# Side-chain preferences of a minibinder against a UPF0033 domain

The target is a UPF0033 domain-containing protein from Gammaproteobacteria: MNDPNQQLPRIAYEEITTHVVTTDVDASGLRCPLPLLRAKQTLRELASGELLRVRATDAGSVRDFYAFAEISGHALEGFCEQDGCYLYLLRKK

The starting design is an 88-residue minibinder: PSYRELLRRLSRFMVSEELRRLFEEFLRDMRRLARMMRAHPREIPPDMRRAMESYLSKLARLARMVRESGLDAGRWRRLALELIPQVF

Computed backbone of the complex, before any changes:
């Protein structure tokens, strides 16, 4: 059984927060699976190759985003956990 | 698998009338929440927050009741996580 925390594309907080993205999704305060669902709605609006940054505060989102990337084919290109905040970079396939 | 196939597989876990009713209510809440989320991409109005809470409550109740029925709640949850994003 794979541990998502060991397979995540971790990058520094400063790198992920200053990354140039197409759009941001703030899912802070939302419980799982809502952060993923909000991100998915936004991905519908993106073109192939565009980049989404997601902010979440529920630790369960890590498993959700890892699994979603594997199933959907969107690329999880960055992850950072800091001070109860979980940040994700997702590239629209 | 397709939405219809995933729905069929999930429905096989609904072994009582109570579970079946709750599942139907959950599906209705899920579709309503998806519409509300599409309409409000940047904010969470109070009625949408209430819909989110109802959705989460029903999801948790379903998983608990599946487990209490002696069924594999983990498998049910994994199938649900494949179906749910297709609606949103």
């Amino acid at each position: 059984m794979n541990d998502p925390n060991q397979q995540l594309p971790r990058i520094a907080y400063e790198e992920i927060t200053t990354h140039v993205v197409t759009t941001d999704v703030d899912a802070s305060g939302l419980r799982c699976p809502l952060p993923l669902l909000r991100a998915k709605q936004t991905l519908r609006e993106l073109a192939s190759g565009e980049l989404l940054r997601v902010r979440a505060t529920d630790a369960g989102s890590v498993r959700d985003f890892y699994a979603f990337a594997e199933i959907s084919g969107h690329a999880l290109e960055g992850f950072c956990e800091q001070d109860g905040c979980y940040l994700y970079l997702l590239r629209k396939k | 698998p397709s939405y219809r196939e995933l729905l069929r597989r999930l429905s096989r876990f609904m072994v009582s009338e109570e579970l079946r009713r709750l599942f139907e209510e959950f599906l209705r809440d899920m579709r309503r929440l998806a519409r509300m989320m599409r309409a409000h991409p940047r904010e969470i109005p109070p009625d949408m927050r209430r819909a989110m809470e109802s959705y989460l409550s029903k999801l948790a109740r379903l998983a608990r009741m599946v487990r209490e029925s002696g069924l594999d709640a983990g498998r049910w949850r994994r199938l649900a996580l494949e179906l749910i994003p297709q609606v949103f």

The site is mostly helical. The target's Pro33, Leu34, Leu36 and Leu37 form a hydrophobic patch flanked by Arg31, Arg38 and Lys40, and a second stretch, from Arg63 to Ile71, mixes charged and nonpolar side chains. The binder meets this surface with helices 2, 3 and 4 and adjoining loops. Every structure and binding effect described here is computed, not measured. Each trial swaps one or two binder residues in the best design so far, called the baseline.

## 1. Leu59 to Phe

Swapping Leu59 to Phe ranks lower than the starting design. Leu59, in helix 3, rests on the target's Pro33, whereas the variant cannot be placed reliably. The ring may be too bulky for that contact.

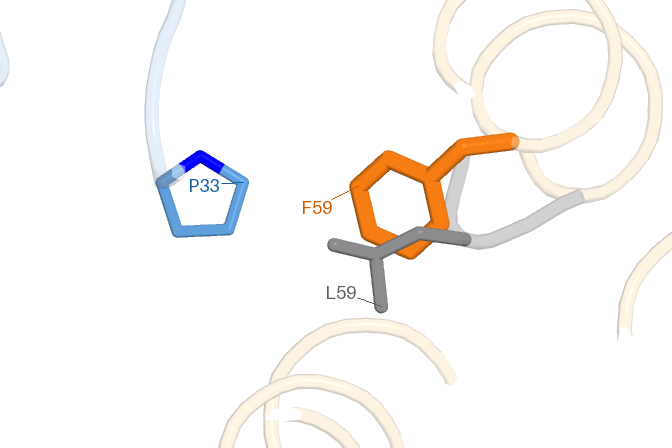
Leu59 to Phe beside Pro33, with the old side chain gray, the new one orange and the target's residues blue. Throughout, dashed lines are the polar contacts of just the one model drawn; a bond that most other predictions lack is treated as absent in the text.

## 2. Glu43 to Ala and Pro85 to Arg

Together, Glu43 to Ala and Pro85 to Arg are strongly disfavored by the calculation. In the baseline, these positions make backbone hydrogen bonds to the target's Arg38 and Lys40, respectively. Arginine might be repelled by Lys40, but the new pose is uncertain and neither swap is isolated.

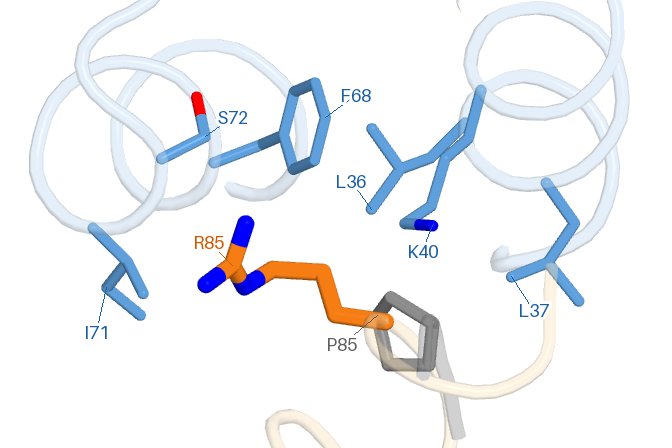
Pro85 to Arg, laid onto the baseline pose, near the target's Leu36, Lys40, Phe68 and Ile71.

## 3. His40 to Trp and Arg77 to Glu

With His40 to Trp and Arg77 to Glu, the design is far less likely to bind, by the model. His40, in a loop, makes a backbone hydrogen bond to the target's Arg38, and Arg77, in helix 4, lies near the target's Arg63. Glutamate should remove the repulsion between those arginines, but without a dependable structure the two swaps cannot be judged separately.

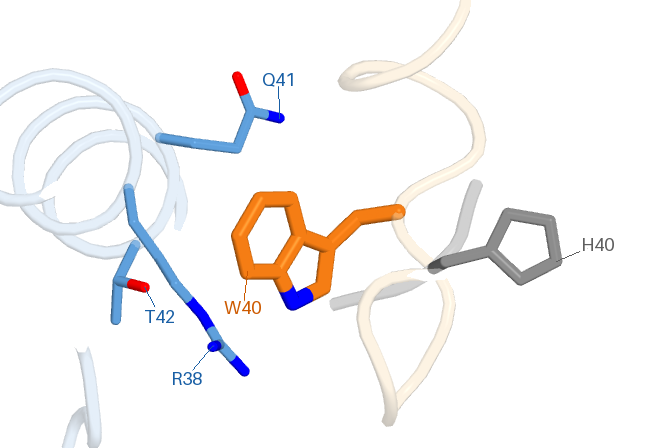
His40 to Trp with the target's Arg38, Gln41 and Thr42.

## 4. His40 to Asp

His40 to Asp ranks far lower. The variant has no convincing placement, so the fate of the bond to the target's Arg38 is unknown. Aspartate may alter the shape of the loop, which would matter even for a backbone contact.

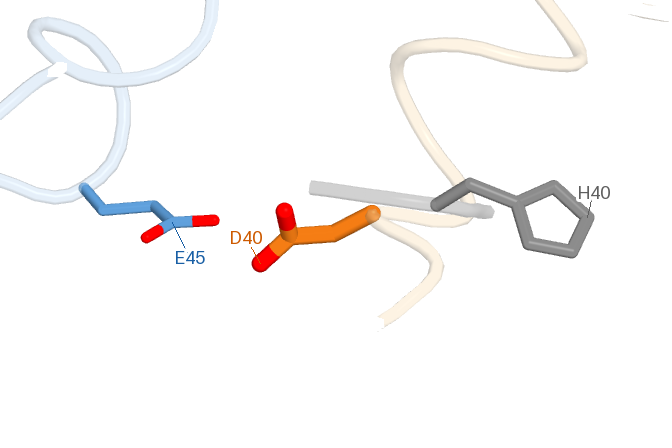
His40 to Asp, laid onto the baseline pose, with the target's Glu45.

## 5. Leu59 to Phe and Arg77 to Trp

Combining Leu59 to Phe with Arg77 to Trp is expected to reduce affinity. Large rings replace the side chains next to the target's Pro33 and Arg63, and the complex becomes poorly defined. Phe59 alone also ranks lower, so tryptophan brings no evident rescue.

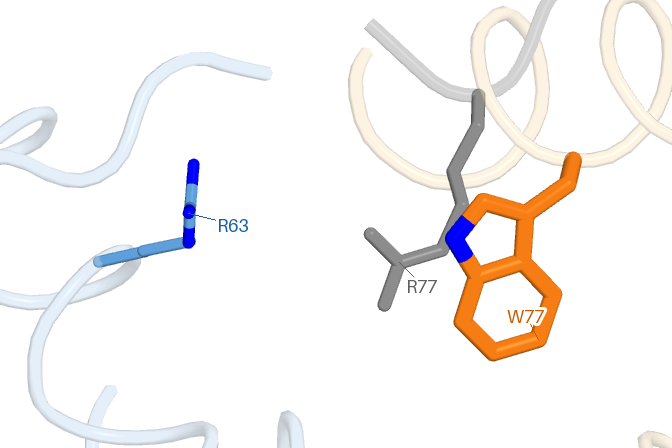
Arg77 to Trp beside the target's Arg63.

## 6. Arg77 to Leu

Arg77 to Leu is disfavored by the calculation. It removes the positive charge near the target's Arg63, yet yields no reliable pose. Relieving that repulsion is apparently not enough.

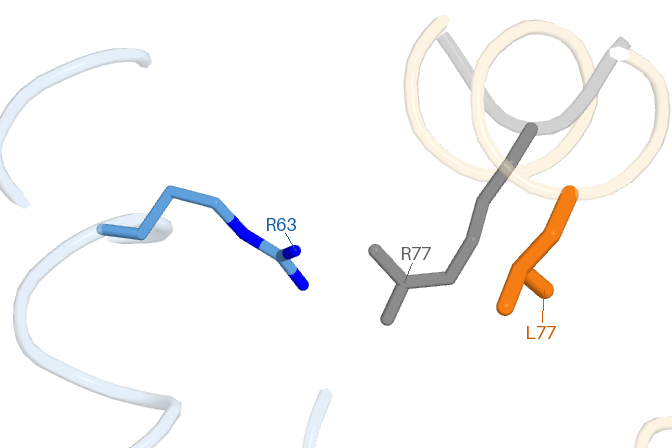
Arg77 to Leu beside the target's Arg63.

## 7. Arg38 to Ile

Swapping the binder's Arg38 to Ile ranks far lower. This helix 2 arginine only grazes the target's Gln41, and the variant's placement is uncertain. The contacts do not explain so large a loss.

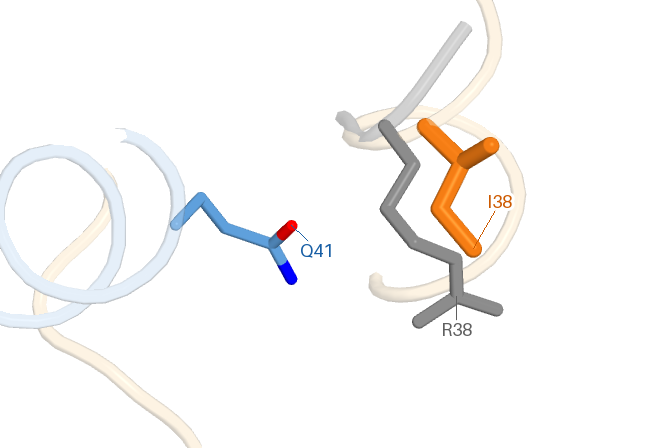
The binder's Arg38 to Ile, laid onto the baseline pose, with the target's Gln41.

## 8. Pro85 to Leu

Pro85 to Leu is expected to enhance affinity greatly. Proline, in helix 4, contacts only the target's Lys40. Leucine keeps that packing and the backbone hydrogen bond, and also reaches Leu36, Phe68 and Ile71. It probably fills a hydrophobic recess that proline leaves open, and it may steady the helix as well.

Elsewhere, the binder's Arg42 and Arg77 gain salt bridges to the target's Glu45 and Asp64, respectively. Arg77 also packs against the target's Arg63, while the binder's Tyr55 leaves Leu34. This variant becomes the baseline.

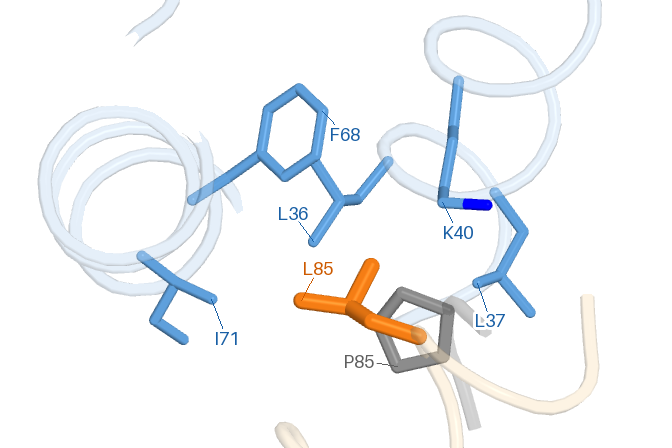
Pro85 to Leu among the target's Leu36, Leu37, Lys40, Phe68 and Ile71.

## 9. Arg38 to Ser and Glu53 to Gln

Arg38 to Ser with Glu53 to Gln leaves the rank about the same. The binder's Arg38 skims the target's Gln41 and Arg44, and serine skims only Gln41. Position 53 makes no lasting contact in either form. Arginine thus seems dispensable at 38 in this baseline, and the earlier loss may reflect isoleucine itself or the different background. Neither swap is kept.

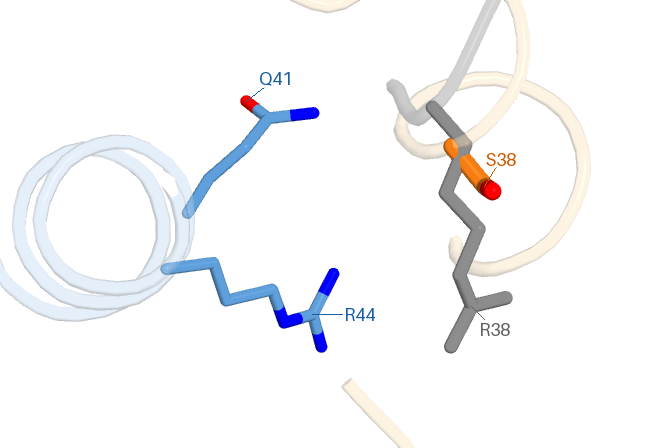
The binder's Arg38 to Ser with the target's Gln41 and Arg44.

## 10. Met52 to Gln and Leu81 to Glu

Met52 to Gln and Leu81 to Glu make the design far less likely to bind, by the model. The original residues lie against the target's Leu34 and Leu36, respectively, and the variant lacks a trustworthy pose. Burying polar groups, especially a charge, against leucines is probably costly, although this trial cannot divide the blame.

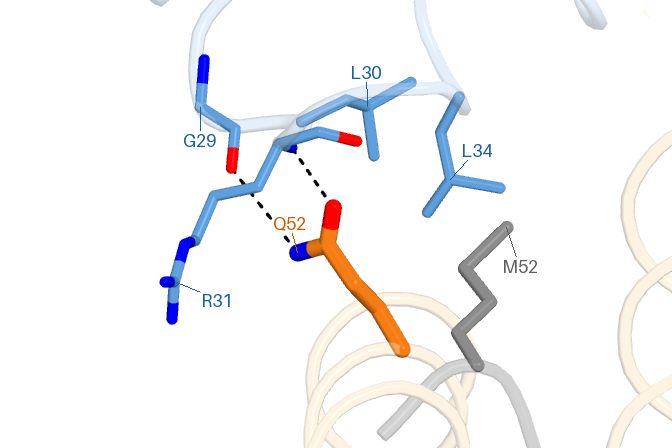
Met52 to Gln with the target's Gly29, Leu30, Arg31 and Leu34.

## 11. Arg77 to Lys and Leu85 to Tyr

The pairing of Arg77 to Lys and Leu85 to Tyr is strongly disfavored by the calculation. Lysine remains near the like charge of the target's Arg63 but loses the packing there and the salt bridge to Asp64. Tyrosine retains leucine's contacts except the packing against Lys40. The binder's Arg78 also loses the target's Glu70 and Ile71, suggesting that one or both swaps disturb the seating of helix 4.

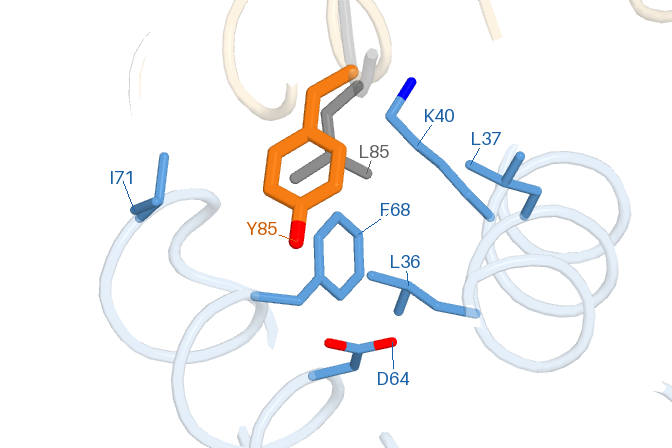
Leu85 to Tyr near the target's Leu36, Lys40, Phe68 and Ile71.

## 12. Leu59 to Tyr

Leu59 to Tyr ranks lower. Tyrosine still meets the target's Pro33, but the salt bridge from the binder's Arg77 to Asp64 disappears. As with phenylalanine, the ring may crowd a space better suited to leucine.

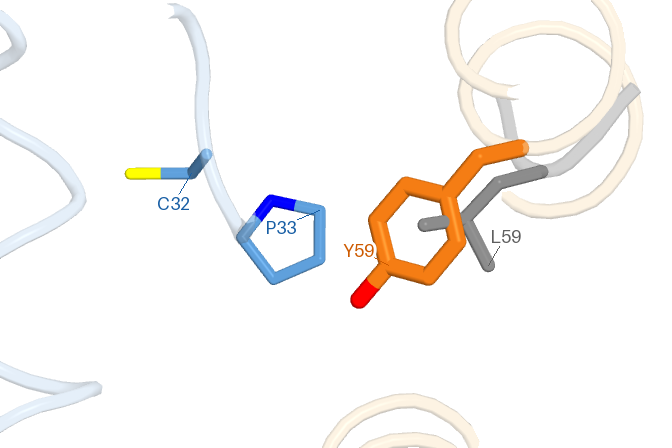
Leu59 to Tyr beside the target's Cys32 and Pro33.

## 13. Tyr55 to Phe and Arg77 to Tyr

Tyr55 to Phe with Arg77 to Tyr is favored by the calculation. Position 55 rests on the target's Pro33 with or without its hydroxyl. Tyr77 lies against the target's Arg63 and Asp64 and hydrogen-bonds to Asp64 in place of the salt bridge. The binder's Arg78 and Leu81 gain packing against Ala67 and Asp64, respectively.

A neutral hydrogen-bond donor plausibly suits this spot because it engages the acid without repelling the neighboring arginine, although the two swaps are not tested separately. Both join Leu85 in the new baseline.

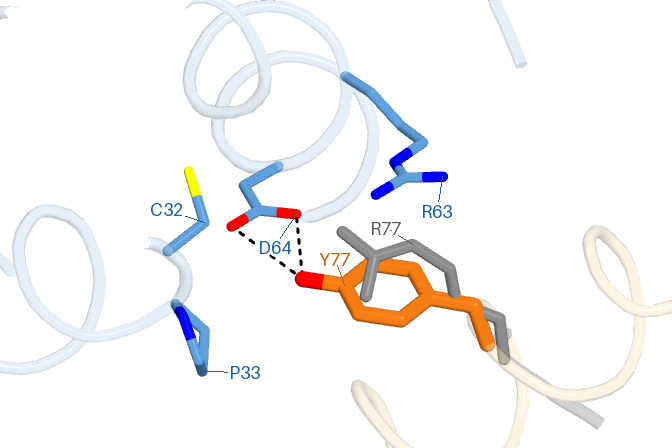
Arg77 to Tyr with the target's Cys32, Pro33, Arg63 and Asp64.

## 14. Leu56 to Ala and Phe88 to Val

Leu56 to Ala and Phe88 to Val are expected to leave affinity essentially unchanged. Alanine keeps the contact with the target's Leu34 but not with Arg31, which instead gains a backbone hydrogen bond with the binder's Glu53. Valine preserves the packing against Leu37 and the backbone bond to Arg44. Smaller side chains appear sufficient here, but the baseline stands.

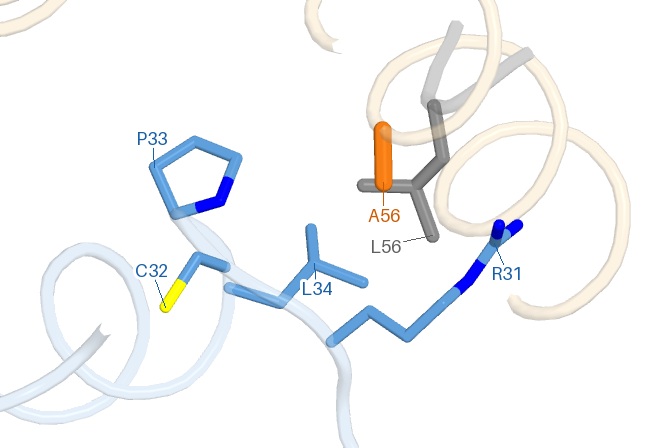
Leu56 to Ala with the target's Arg31, Cys32, Pro33 and Leu34.

## 15. Tyr77 to Leu

Tyr77 to Leu is expected to reduce affinity sharply. Leucine holds neither Arg63 nor Asp64 of the target, and the binder's Leu59 and Arg78 lose their packing against Pro33 and Ala67. New contacts around the target's Arg38 do not compensate. This single swap supports a role for tyrosine's reach and hydroxyl, both of which leucine lacks.

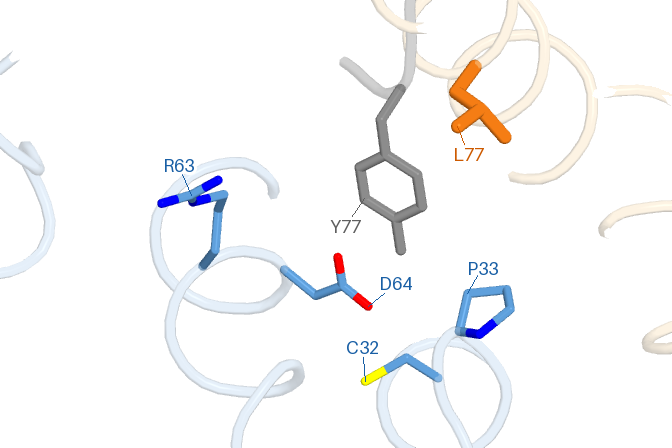
Tyr77 to Leu with the target's Cys32, Pro33, Arg63 and Asp64.

## 16. Ile84 to Tyr

With Ile84 to Tyr, the design is less likely to bind, by the model. Isoleucine, in helix 4, sits against the target's Leu37, and tyrosine touches Pro33 as well. The backbone bonding to the target's Arg38 shifts from the binder's Pro41 to His40 and Glu43. These contacts do not clearly explain the loss, though the larger ring may fit less comfortably.

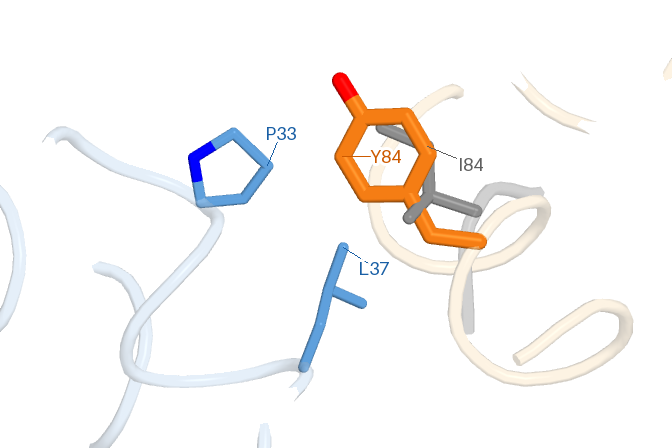
Ile84 to Tyr beside the target's Pro33 and Leu37.

## 17. Met52 to Gln

On its own, Met52 to Gln ranks about level with the baseline and is not kept. Glutamine, similar in length to methionine, maintains the contact with the target's Leu34. This points to Leu81 to Glu as the likelier cause of the loss in trial 10, although the baselines differ.

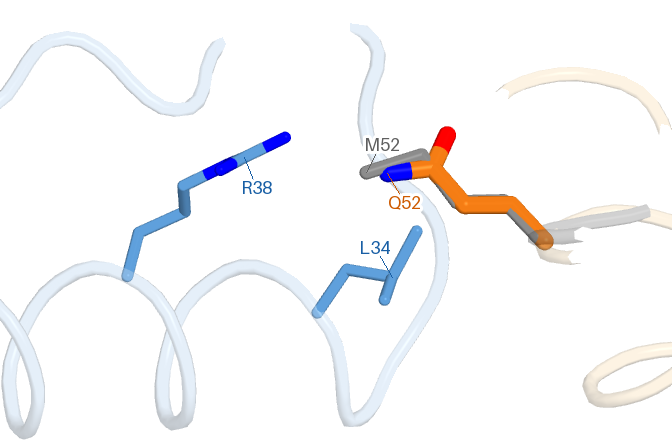
Met52 to Gln with the target's Leu34 and Arg38.

## 18. Leu56 to Val and Glu82 to Asp

Leu56 to Val with Glu82 to Asp is neither favored nor disfavored by the calculation. Valine retains the target's Arg31 and Leu34, and the binder's Ser57 gains a hydrogen bond to Arg31. The shorter aspartate scarcely reaches the target's Ile71, which also loses its contact with the binder's Arg78. These changes may be minor or may offset each other, and neither swap is carried forward.

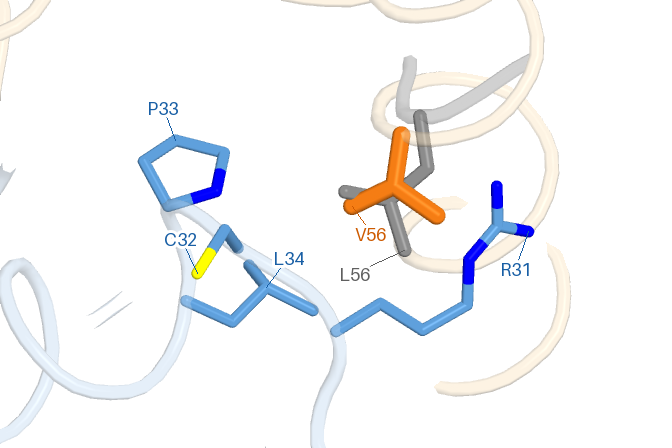
Leu56 to Val with the target's Arg31, Cys32, Pro33 and Leu34.

## 19. Arg42 to Lys and Leu59 to Pro

The variant with Arg42 to Lys and Leu59 to Pro ranks far lower. Lysine loses the salt bridge to the target's Glu45, proline loses the contact with Pro33, and the binder's Met37 leaves Leu37 and Gln41. Proline could distort helix 3, but either swap may contribute.

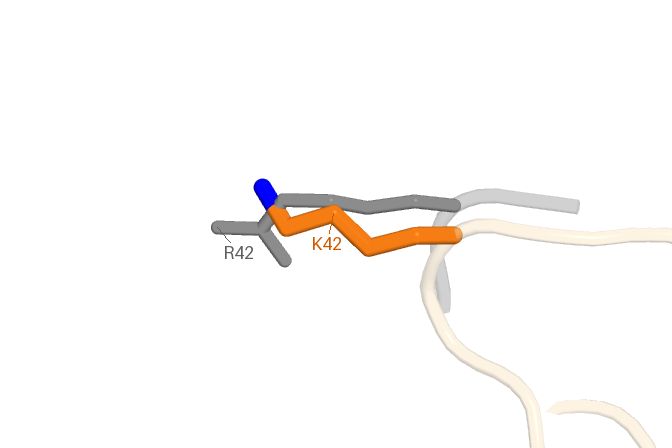
Arg42 to Lys, with the old binder laid onto the new pose and no target residue close enough to draw.

## The final design and what the predictions favor

The best design comes from trial 13. It carries Tyr55 to Phe, Arg77 to Tyr and Pro85 to Leu, ranks far higher than the start, and has a confidently predicted interface.

Its sequence is: PSYRELLRRLSRFMVSEELRRLFEEFLRDMRRLARMMRAHPREIPPDMRRAMESFLSKLARLARMVRESGLDAGRWYRLALELILQVF

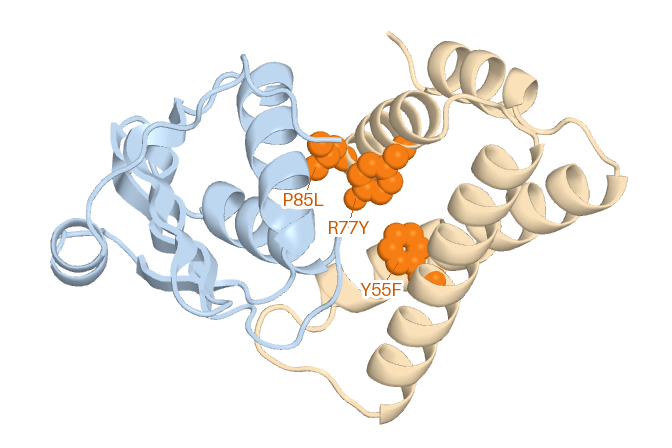
The final complex, with the target pale blue, the binder pale orange and the side chains that differ from the start as orange spheres.

The predictions favor an interface carried largely by helix 4. Leucine at binder position 85, against the target's Leu36, Lys40 and Phe68, gives the clearest gain. At 77 they favor tyrosine, which can lie against Arg63 while hydrogen-bonding to Asp64. Medium-sized aliphatic side chains appear to suit positions 59, 84 and probably 81, facing the target's Pro33, Leu37 and Leu36, respectively. Around this core, the binder's Arg42 and Arg78 form modelled salt bridges to Glu45 and Glu70, although neither is tested alone. Positions 52, 53, 56, 82 and 88 can accommodate the smaller or similarly sized replacements tried.

The predictions argue against aromatic rings at 59, tyrosine at 84, leucine at 77 and proline at 85, and, in the starting background, against isoleucine at 38 and aspartate at 40. Glutamate at 81, proline at 59, and arginine or tyrosine at 85 also look unfavorable, though that evidence comes only from paired swaps.